Reading mutations in an antibody designed against a Spo0A domain

A tryptophan on one of the target's helices offers a broad aromatic face to an approaching antibody, with a lysine, a glutamate and a proline nearby. The target is the Sporulation initiation factor Spo0A C-terminal domain-containing protein from Mediterraneibacter, and the binder is an antibody Fv. Plausible as they may look, all the structures and binding effects here are computed, not measured.

The target sequence: MKELDQLMRNVHFSKRYQGYRYLRRCIMLAAEDEERLTMLVKGIYWQVAEEYHQPPCVVERNIRTMRDRAWAKGGKEALEQLTGMSYPWPPSVGELIEIFLEQVKDDESDKSK

The starting antibody: VH: DVQLQESGPSLVKPSQTLSLTCSVTGDSISSGSWSWIRKFPGNRLEYMGFVPDPEDLYYNPSLKSRISITRDTSKNQYYLDLNSVTTEDTATYYCANSSLDYWGQGTLVTVSA VL: DIVLTQSPATLSVTPGNSVSLSCRASQSVDSVLHWYQQKSHESPRLLIKYATTLLSGIPSRFSGSGSGTDFTLSINSVETEDFGMYFCQQALELPLTFGGGTKLEIK

Folding the sequences together gives this model.
């Protein structure tokens, strides 16, 4: 919980956007159910859309809005530092879910040792 | 127990602005997204747009610069303004929440000289 | 915009018989396809969301199927209260779009 919030804030994602809580919930669902990554982005944010009484396209759009604002304010460099990868353009919503899920899994694997 | 109610004129002259109000009870409009939809004679439905939490307004590109959707959170109301109307804008106008599971009763607006 | 084409435009049926209503999308909407009923002088009523999920309070004689581009709303043993307009609606992309509707009427 706090670790995911810390990761998201480190890349300049702001809680002022509705997309923050949508993306956070998507990542939590993905971490709880590995099969969702296979049936993937649509199954995950469709469930988040139901939880928040929004159309799926609005959930995705709100996450993109937050992403784009963060990207303009140093989020690109912060994400590259977090992952060690180069991103010539902002990752898709699905890619963001995967990126943060991998960071959360790495932390959990370290703790289980 | 969310209820939406449209109000405004039933007759508007061509070239004028069509202005409607949606009054919402049972939920606060300060969270979520709130929509306008219209139904033309002949049963064609058109999604017009939504007004969000602060950062994320949406208008159907088919309406471009003619449409404005605004809100007043202190009155728990949101509004539709459609500029430069023609007889082709004659329709029943509905307000609805963004997931379109709560609708107002609709109000017929006729554009006629 | 994603175009939804409903067929037939009008469907006449004797109560007690079963019917199927078609909705075809111009491109895949995955399963993000909803069905509404609208009776005269009423607002639309959501029946089914995500192609197959029946809302609480909707009679079990209604069911939905399909994914991708081809979707079906089925009414088993139509009752007199079922007559009216039926619309499909996609929520995969903005703008949200609706089908042209199928009028279900008594034969």
């Amino acid at each position: 919980m706090k670790e995911l919030d810390q990761l998201m804030r480190n890349v300049h994602f702001s809680k002022r956007y509705q997309g923050y809580r949508y993306l956070r919930r998507c990542i939590m669902l993905a971490a709880e159910d590995e099969e969702r990554l296979t049936m993937l982005v649509k199954g995950i944010y469709w469930q988040v859309a139901e939880e928040y009484h929004q159309p799926p396209c609005v959930v995705e759009r709100n996450i993109r809005t937050m992403r784009d604002r963060a990207w303009a304010k140093g989020g690109k460099e912060a994400l590259e530092q977090l992952t060690g990868m180069s991103y010539p353009w902002p990752p898709s919503v699905g890619e963001l879910i995967e990126i943060f899920l991998e960071q959360v899994k790495d932390d959990e694997s370290d703790k289980s040792k | 127990d969310v209820q939406l109610q449209e109000s405004g004129p039933s007759l508007v002259k061509p070239s004028q602005t069509l202005s409607l109000t949606c009054s919402v009870t049972g939920d606060s409009i300060s969270s979520g997204s709130w929509s306008w939809i219209r139904k033309f004679p002949g049963n064609r439905l058109e999604y017009m747009g939504f007004v969000p939490d602060p950062e994320d307004l949406y208008y159907n590109p088919s309406l471009k610069s003619r449409i404005s959707i605004t809100r007043d959170t202190s009155k728990n109301q949101y509004y539709l303004d459609l500029n430069s109307v023609t007889t082709e804008d004659t329709a029943t106008y509905y307000c609805a929440n963004s997931s379109l599971d709560y609708w107002g009763q609709g109000t017929l607006v006729t554009v006629s000289a | 915009d994603i175009v939804l084409t409903q067929s037939p435009a009008t469907l006449s049926v004797t109560p007690g018989n079963s019917v199927s209503l078609s909705c075809r999308a111009s491109q895949s909407v995955d399963s993000v396809l909803h069905w509404y009923q609208q009776k005269s002088h009423e607002s639309p009523r959501l029946l089914i969301k995500y192609a197959t999920t029946l809302l609480s309070g909707i009679p079990s004689r209604f069911s939905g199927s399909g994914s991708g581009t081809d979707f079906t709303l089925s009414i088993n043993s139509v009752e007199t209260e079922d007559f009216g307009m039926y619309f499909c609606q996609q929520a995969l992309e903005l703008p949200l779009t609706f089908g042209g509707g199928t009028k279900l009427e008594i034969k």

Numbering runs sequentially along each chain and follows no antibody scheme. In the starting model, light-chain residues gather around that tryptophan, target W46, and reach target K42, E50, P56 and C57. The heavy chain meets target Q54 through CDR-H3, and target R16, Y17, V58, R61 and N62 through CDR-H2. Each mutant is built on and compared with the template, the best design so far.

Changing light-chain L to M at position 92 is predicted to improve binding. In CDR-L3, the leucine only grazes target C57, while the methionine brushes both C57 and K42. Heavy-chain D56 also comes to rest against target Q18. A flexible, unbranched side chain may fit this edge more easily, though such light contacts explain little. The mutant becomes the template.

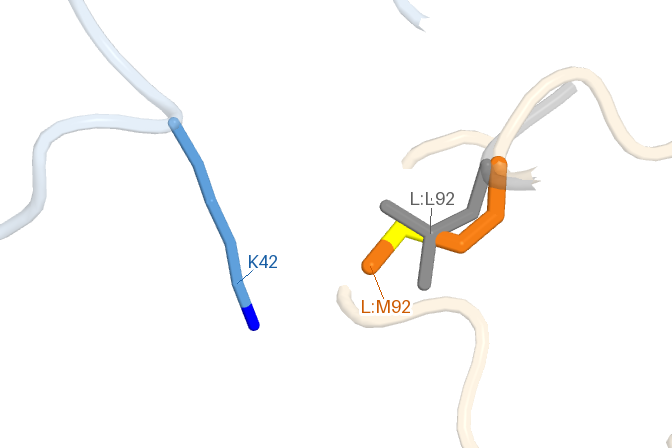
Light-chain L to M at position 92 beside target K42, with the old side chain gray, the new one orange and the target blue. Only one of the repeated predictions is pictured each time, with dashes for its possible hydrogen bonds; some don't hold up in repeat predictions, and the text doesn't count them.

With light-chain M to F at position 92, the complex is predicted to hold about as tightly as the template does. The ring still grazes target C57 but no longer reaches K42, and neighboring light-chain A91 gains contact with target P55. The aromatic bulk seems to fit without adding much, so M92 stays.

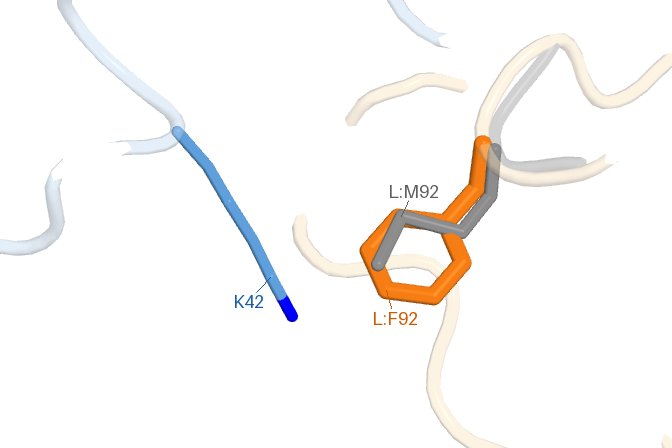
Light-chain M to F at position 92, with target K42.

The binder bearing heavy-chain S to N at position 98 is expected to engage the target more tightly than the template. This CDR-H3 serine hydrogen bonds to target Q54 and to the backbone of target H53. Asparagine keeps the bond to Q54, while heavy-chain S99 takes up a backbone-to-backbone bond with H53. The amide may let the two loops settle together more favorably. N98 is carried forward.

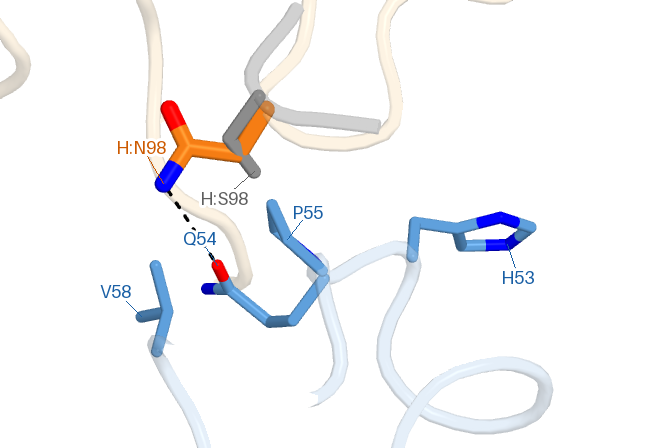
Heavy-chain S to N at position 98, with target H53, Q54, P55 and V58.

As I read the prediction, heavy-chain S to H at position 33 is a loss for binding. Both side chains hydrogen bond from CDR-H1 to target Q54, and the mutant even adds packing of light-chain D30 on target W46 and light-chain L94 on target R61. The contacts do not explain the loss, though a ring may be awkward in a space that suits serine. The template keeps S33.

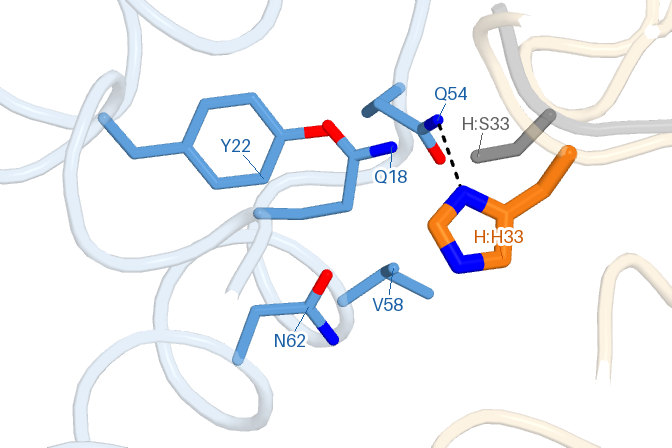
Heavy-chain S to H at position 33, with target Q18, Y22, Q54, V58 and N62.

The model suggests that light-chain L to F at position 96 lowers the predicted affinity. The CDR-L3 leucine lies against target P55, and phenylalanine extends that contact to C57. Elsewhere, however, heavy-chain S99 loses its backbone bond to target H53, light-chain D30 its salt bridge to target K42, and light-chain V32 its contact with target P56. The larger ring may nudge the partners out of register. L96 remains.

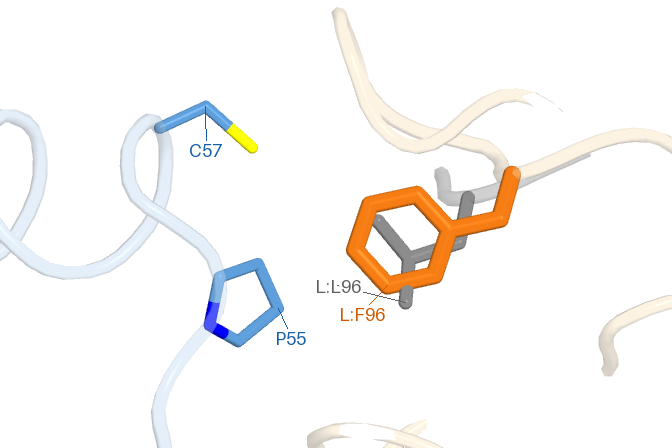
Light-chain L to F at position 96, with target P55 and C57.

Combining heavy-chain D to F at position 56, heavy-chain N to S at position 98 and light-chain A to Q at position 91 makes little difference to predicted binding. Heavy-chain F56 lies against target R61 and N62, giving up the aspartate's contact with Q18 and backbone bond to R61. Heavy-chain S98 regains its bond to target H53, and light-chain Q91 extends its packing from target P55 to P56. Meanwhile heavy-chain L57 and S99 lose their backbone bonds to the target. Gains and losses may cancel, and none of the mutations is kept.

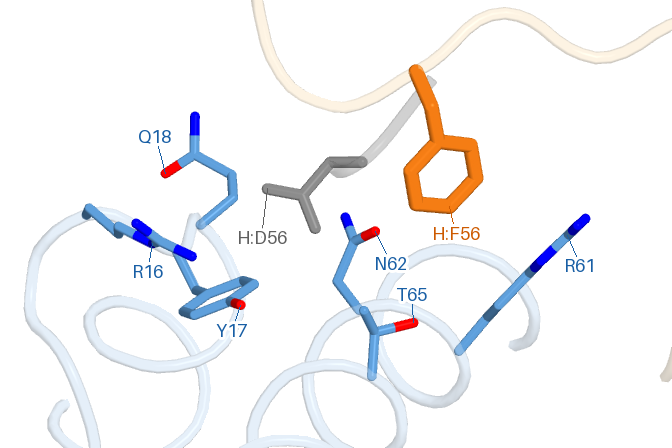
Heavy-chain D to F at position 56, with target R16, Y17, Q18, R61, N62 and T65.

The complex with heavy-chain S to V at position 31 is predicted to be about as tight as the template's. This CDR-H1 serine has no steady partner, and valine only skims target R21. A hydrophobic group presumably earns little where it buries so little surface. The template is unchanged.

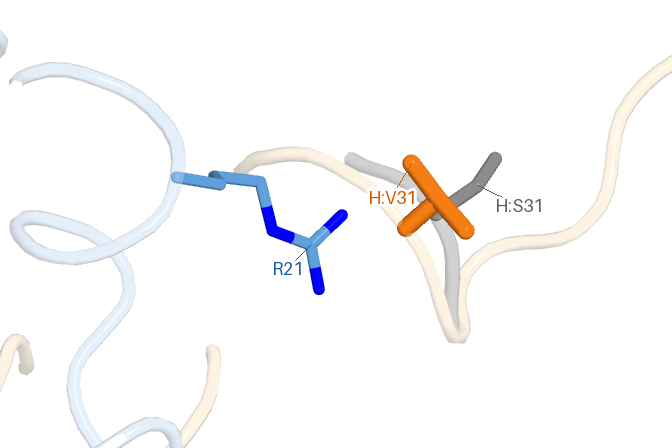
Heavy-chain S to V at position 31, with target R21.

A binder bearing light-chain D to S at position 30, S to N at position 31 and K to Y at position 49 is expected to engage the target far less tightly. In the template, D30 and S31 of CDR-L1 pair with target K42 and rest on target W46, respectively, while framework K49 forms a salt bridge with target E50. The mutant cannot be placed reliably on the target. Removing the charge pairs is a plausible cause, but no single mutation can be blamed. All are dropped.

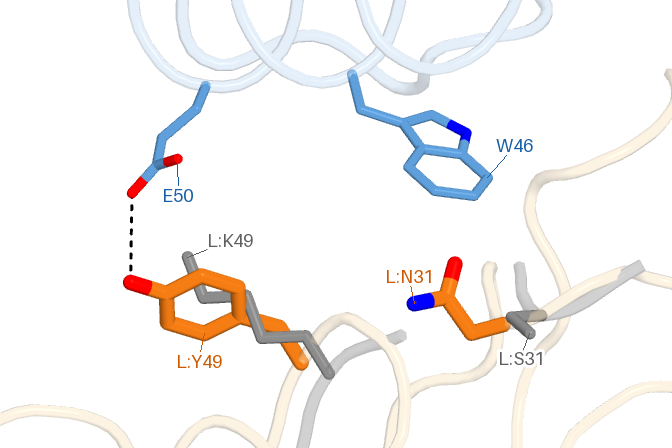
Light-chain K to Y at position 49 and S to N at position 31, with target W46 and E50.

By my reading of the prediction, light-chain Y to E at position 50 is a heavy loss for binding. The CDR-L2 tyrosine lies against target W46, E50 and P56 and hydrogen bonds to E50. Glutamate gives all this up and puts a negative charge beside that same target acid. Light-chain A91 also loses its backbone bond to target C57, and a new salt bridge from heavy-chain E55 to target R69 evidently cannot compensate. The tyrosine stays.

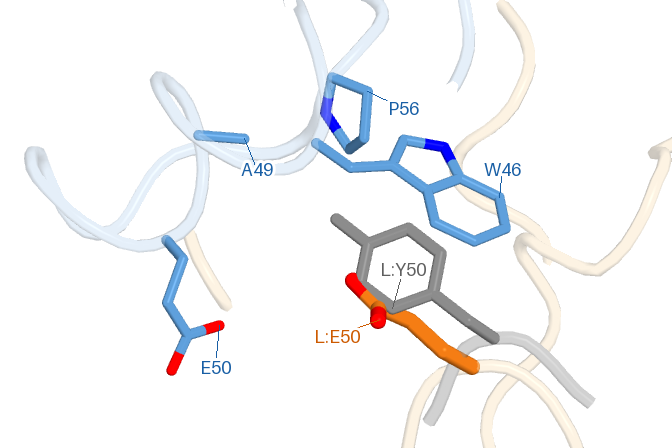
Light-chain Y to E at position 50, with target W46, A49, E50 and P56.

Modelling suggests that heavy-chain E to L at position 55 leaves affinity about where it was. The CDR-H2 glutamate forms a salt bridge with target R16 and rests on Y17, whereas leucine simply packs against both. The salt bridge may be worth little, as is common when water competes for the charges. The mutation is not adopted.

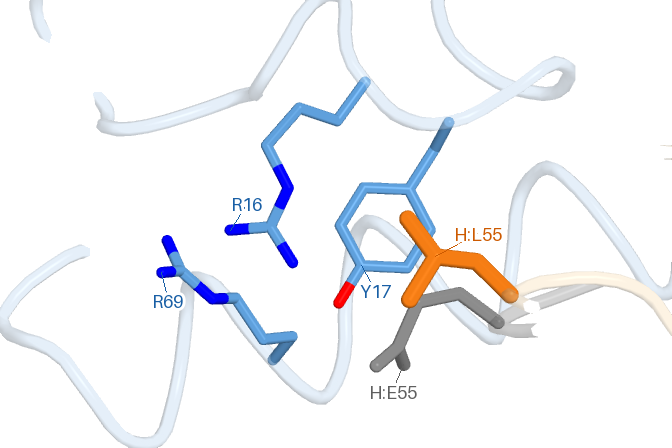
Heavy-chain E to L at position 55, with target R16, Y17 and R69.

Heavy-chain S to D at position 31 is expected to have no real effect on binding. Where serine has no lasting contact, aspartate just brushes target R21 without forming a salt bridge, and light-chain D30 picks up contact with target W46. With valine also neutral, this position appears too peripheral to matter much. Serine is retained.

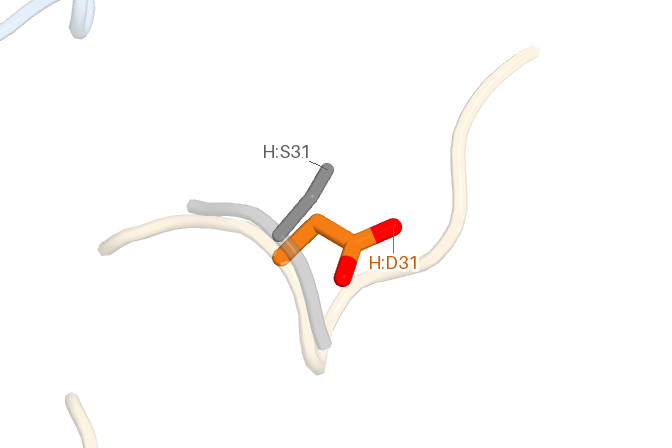
Heavy-chain S to D at position 31, with no target residue near enough to draw.

With light-chain Y to V at position 50, the predicted complex is far weaker than the template's. Valine still touches target W46 but misses E50 and P56. Light-chain V32 also slips off W46, and heavy-chain S99 loses its backbone bond to target H53. Since valine is uncharged, repulsion cannot be the whole story at this position: losing the tyrosine's reach and hydrogen bond would account for both substitutions. The mutant is set aside.

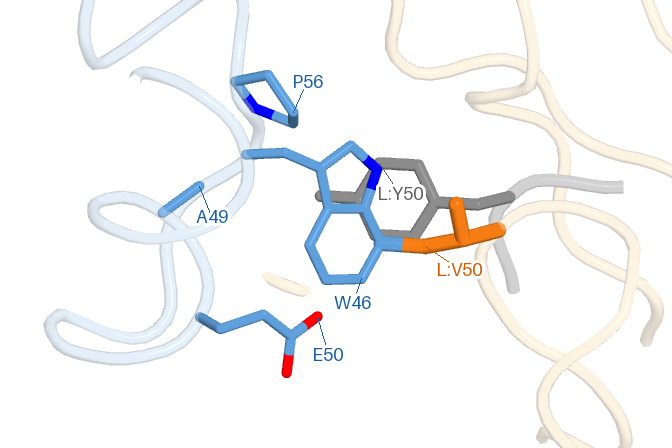
Light-chain Y to V at position 50, with target W46, A49, E50 and P56.

The binder bearing heavy-chain L to F at position 57 is expected to engage the target about as tightly as the template. Either CDR-H2 residue makes a backbone hydrogen bond to target R61, and the only addition is light-chain D30 resting on target W46. A contact made through the backbone can be indifferent to the side chain, which seems to be the case here. L57 stays.

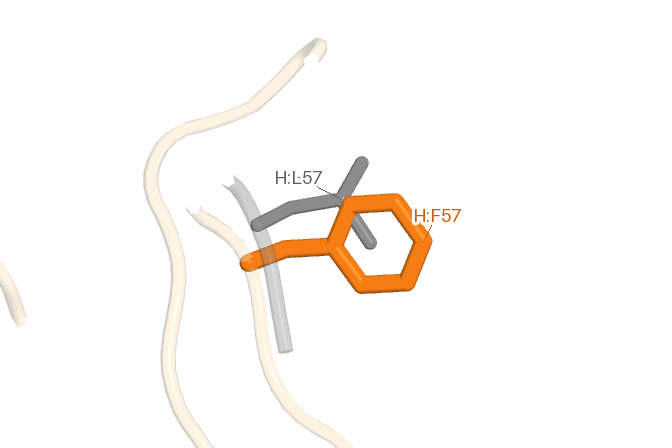
Heavy-chain L to F at position 57, with no target residue within drawing range.

I read heavy-chain S to Q at position 33 as a predicted loss for binding. Glutamine keeps the serine's hydrogen bond to target Q54 and adds one to N62. Heavy-chain E55 also pairs with target R69, and heavy-chain S99 settles against Q54. Again the contacts look richer and do not explain the result. Both histidine and glutamine are larger than serine, so size may be the trouble. The template keeps its serine.

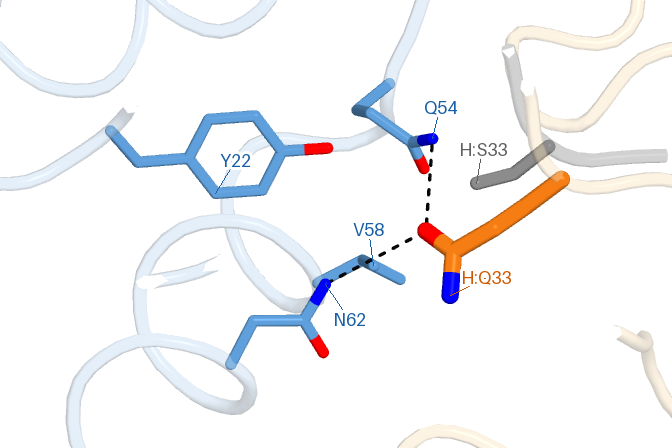
Heavy-chain S to Q at position 33, with target Y22, Q54, V58 and N62.

The model suggests that heavy-chain D to K at position 53, light-chain D to H at position 30 and light-chain L to F at position 94 together leave the computed affinity far lower. In the template, heavy-chain D53 grazes target Q18, light-chain D30 pairs with target K42, and light-chain L94 lies on target C57 and V58. No trustworthy arrangement emerges for the mutant. Losing acids near a site rich in basic residues could hurt, as could crowding by the ring, but these effects cannot be separated. None is carried forward.

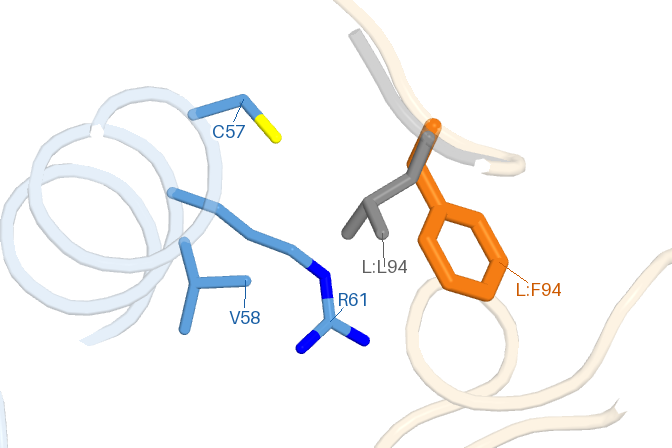
Light-chain L to F at position 94, with the mutant laid onto the template's pose, beside target C57, V58 and R61.

Making light-chain Y to F at position 50, A to Y at position 91 and L to K at position 96 is predicted to impair binding severely. The mutant has no dependable binding mode, so only the old contacts can guide us. Phenylalanine lacks the hydroxyl that can bond to target E50. Light-chain A91 and L96 both sit against target P55, with A91 also bonded to the backbone of target C57, so bulk and charge may be unwelcome there. Any of these could contribute, and the template stands.

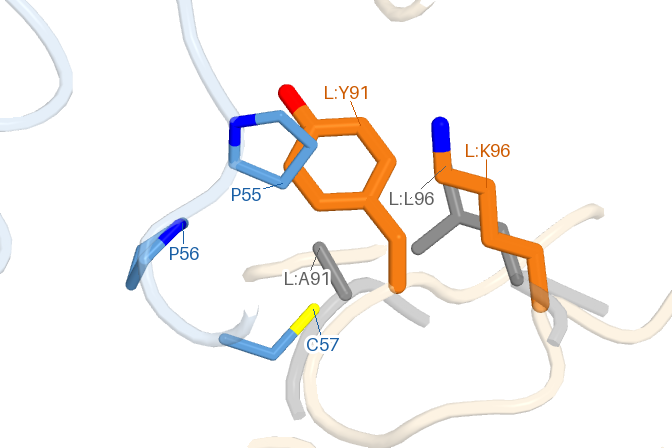
Light-chain A to Y at position 91 and L to K at position 96, with target P55, P56 and C57.

The complex with heavy-chain P to M at position 52, E to Q at position 55 and N to I at position 97 is predicted to be tighter than the template's. The old proline and asparagine have no steady partners, whereas M52 in CDR-H2 packs against target Q18 and I97 in CDR-H3 against target H53. Heavy-chain Q55 trades the salt bridge to target R16 and contact with Y17 for glancing touches on R16 and Q18. Heavy-chain D56 gains a salt bridge to target R61 and a hydrogen bond to N62, and heavy-chain S99 packs on target Q54. The new packing may help, but the credit belongs to the set, which becomes the template.

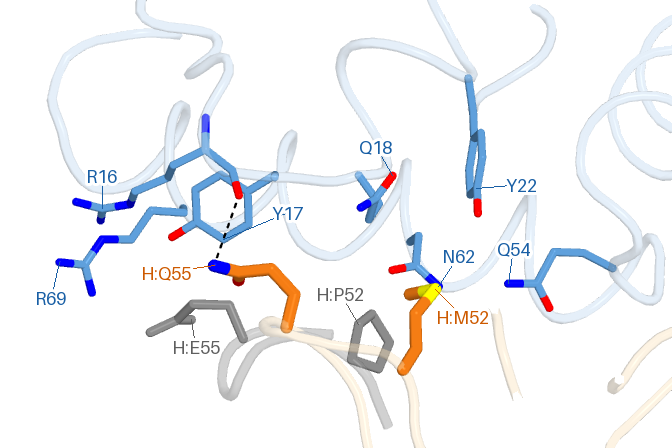
Heavy-chain E to Q at position 55 and P to M at position 52, with target R16, Y17, Q18, Y22, Q54, N62 and R69.

The binder bearing heavy-chain Q to E at position 55 is expected to hold the target about as tightly as this template. The glutamine's faint contacts with target R16 and Q18 vanish, and glutamate finds no steady partner. Heavy-chain D101 also no longer sits near the like charge of target E50. This reversal suggests that the preceding gain comes from M52, I97 or both. Q55 stays.

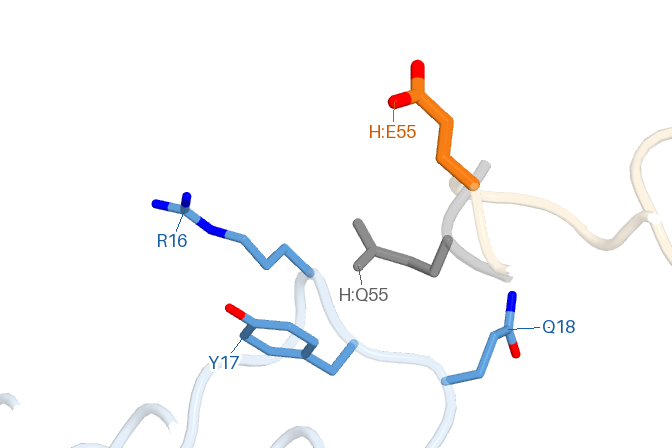
Heavy-chain Q to E at position 55, with target R16, Y17 and Q18.

The best design overall carries light-chain M92 and heavy-chain M52, Q55, I97 and N98. It is predicted to bind far better than the starting antibody, with moderate confidence in the modelled interface.

Its sequence: VH: DVQLQESGPSLVKPSQTLSLTCSVTGDSISSGSWSWIRKFPGNRLEYMGFVMDPQDLYYNPSLKSRISITRDTSKNQYYLDLNSVTTEDTATYYCAINSLDYWGQGTLVTVSA VL: DIVLTQSPATLSVTPGNSVSLSCRASQSVDSVLHWYQQKSHESPRLLIKYATTLLSGIPSRFSGSGSGTDFTLSINSVETEDFGMYFCQQAMELPLTFGGGTKLEIK

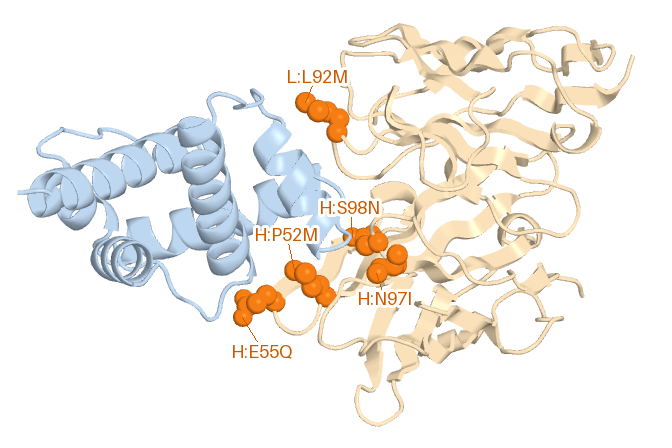
The whole final complex, with the target pale blue, the binder pale orange and the side chains that differ from the start as orange spheres.

Against this target, the predictions favor a tyrosine at light-chain 50, spanning target W46 and P56 and hydrogen bonding to target E50. Around it, light-chain D30 and K49 supply opposite charges for target K42 and E50, although neither is tested alone. Compact nonpolar side chains at light-chain 91, 94 and 96 cover the target from P55 to V58, and methionine is preferred to leucine at light-chain 92.

On the heavy chain, the predictions favor a small serine at 33 and an asparagine at 98 as partners for target Q54, with hydrophobic residues at 52 and 97, taken together, against target Q18 and H53. Heavy-chain D56 complements target R61 and N62, while heavy-chain 31, 55 and 57 tolerate the substitutions tried. The changes to avoid are an acid or a short side chain at light-chain 50, extra bulk at heavy-chain 33 or light-chain 96, and combinations that strip away the light chain's salt bridges.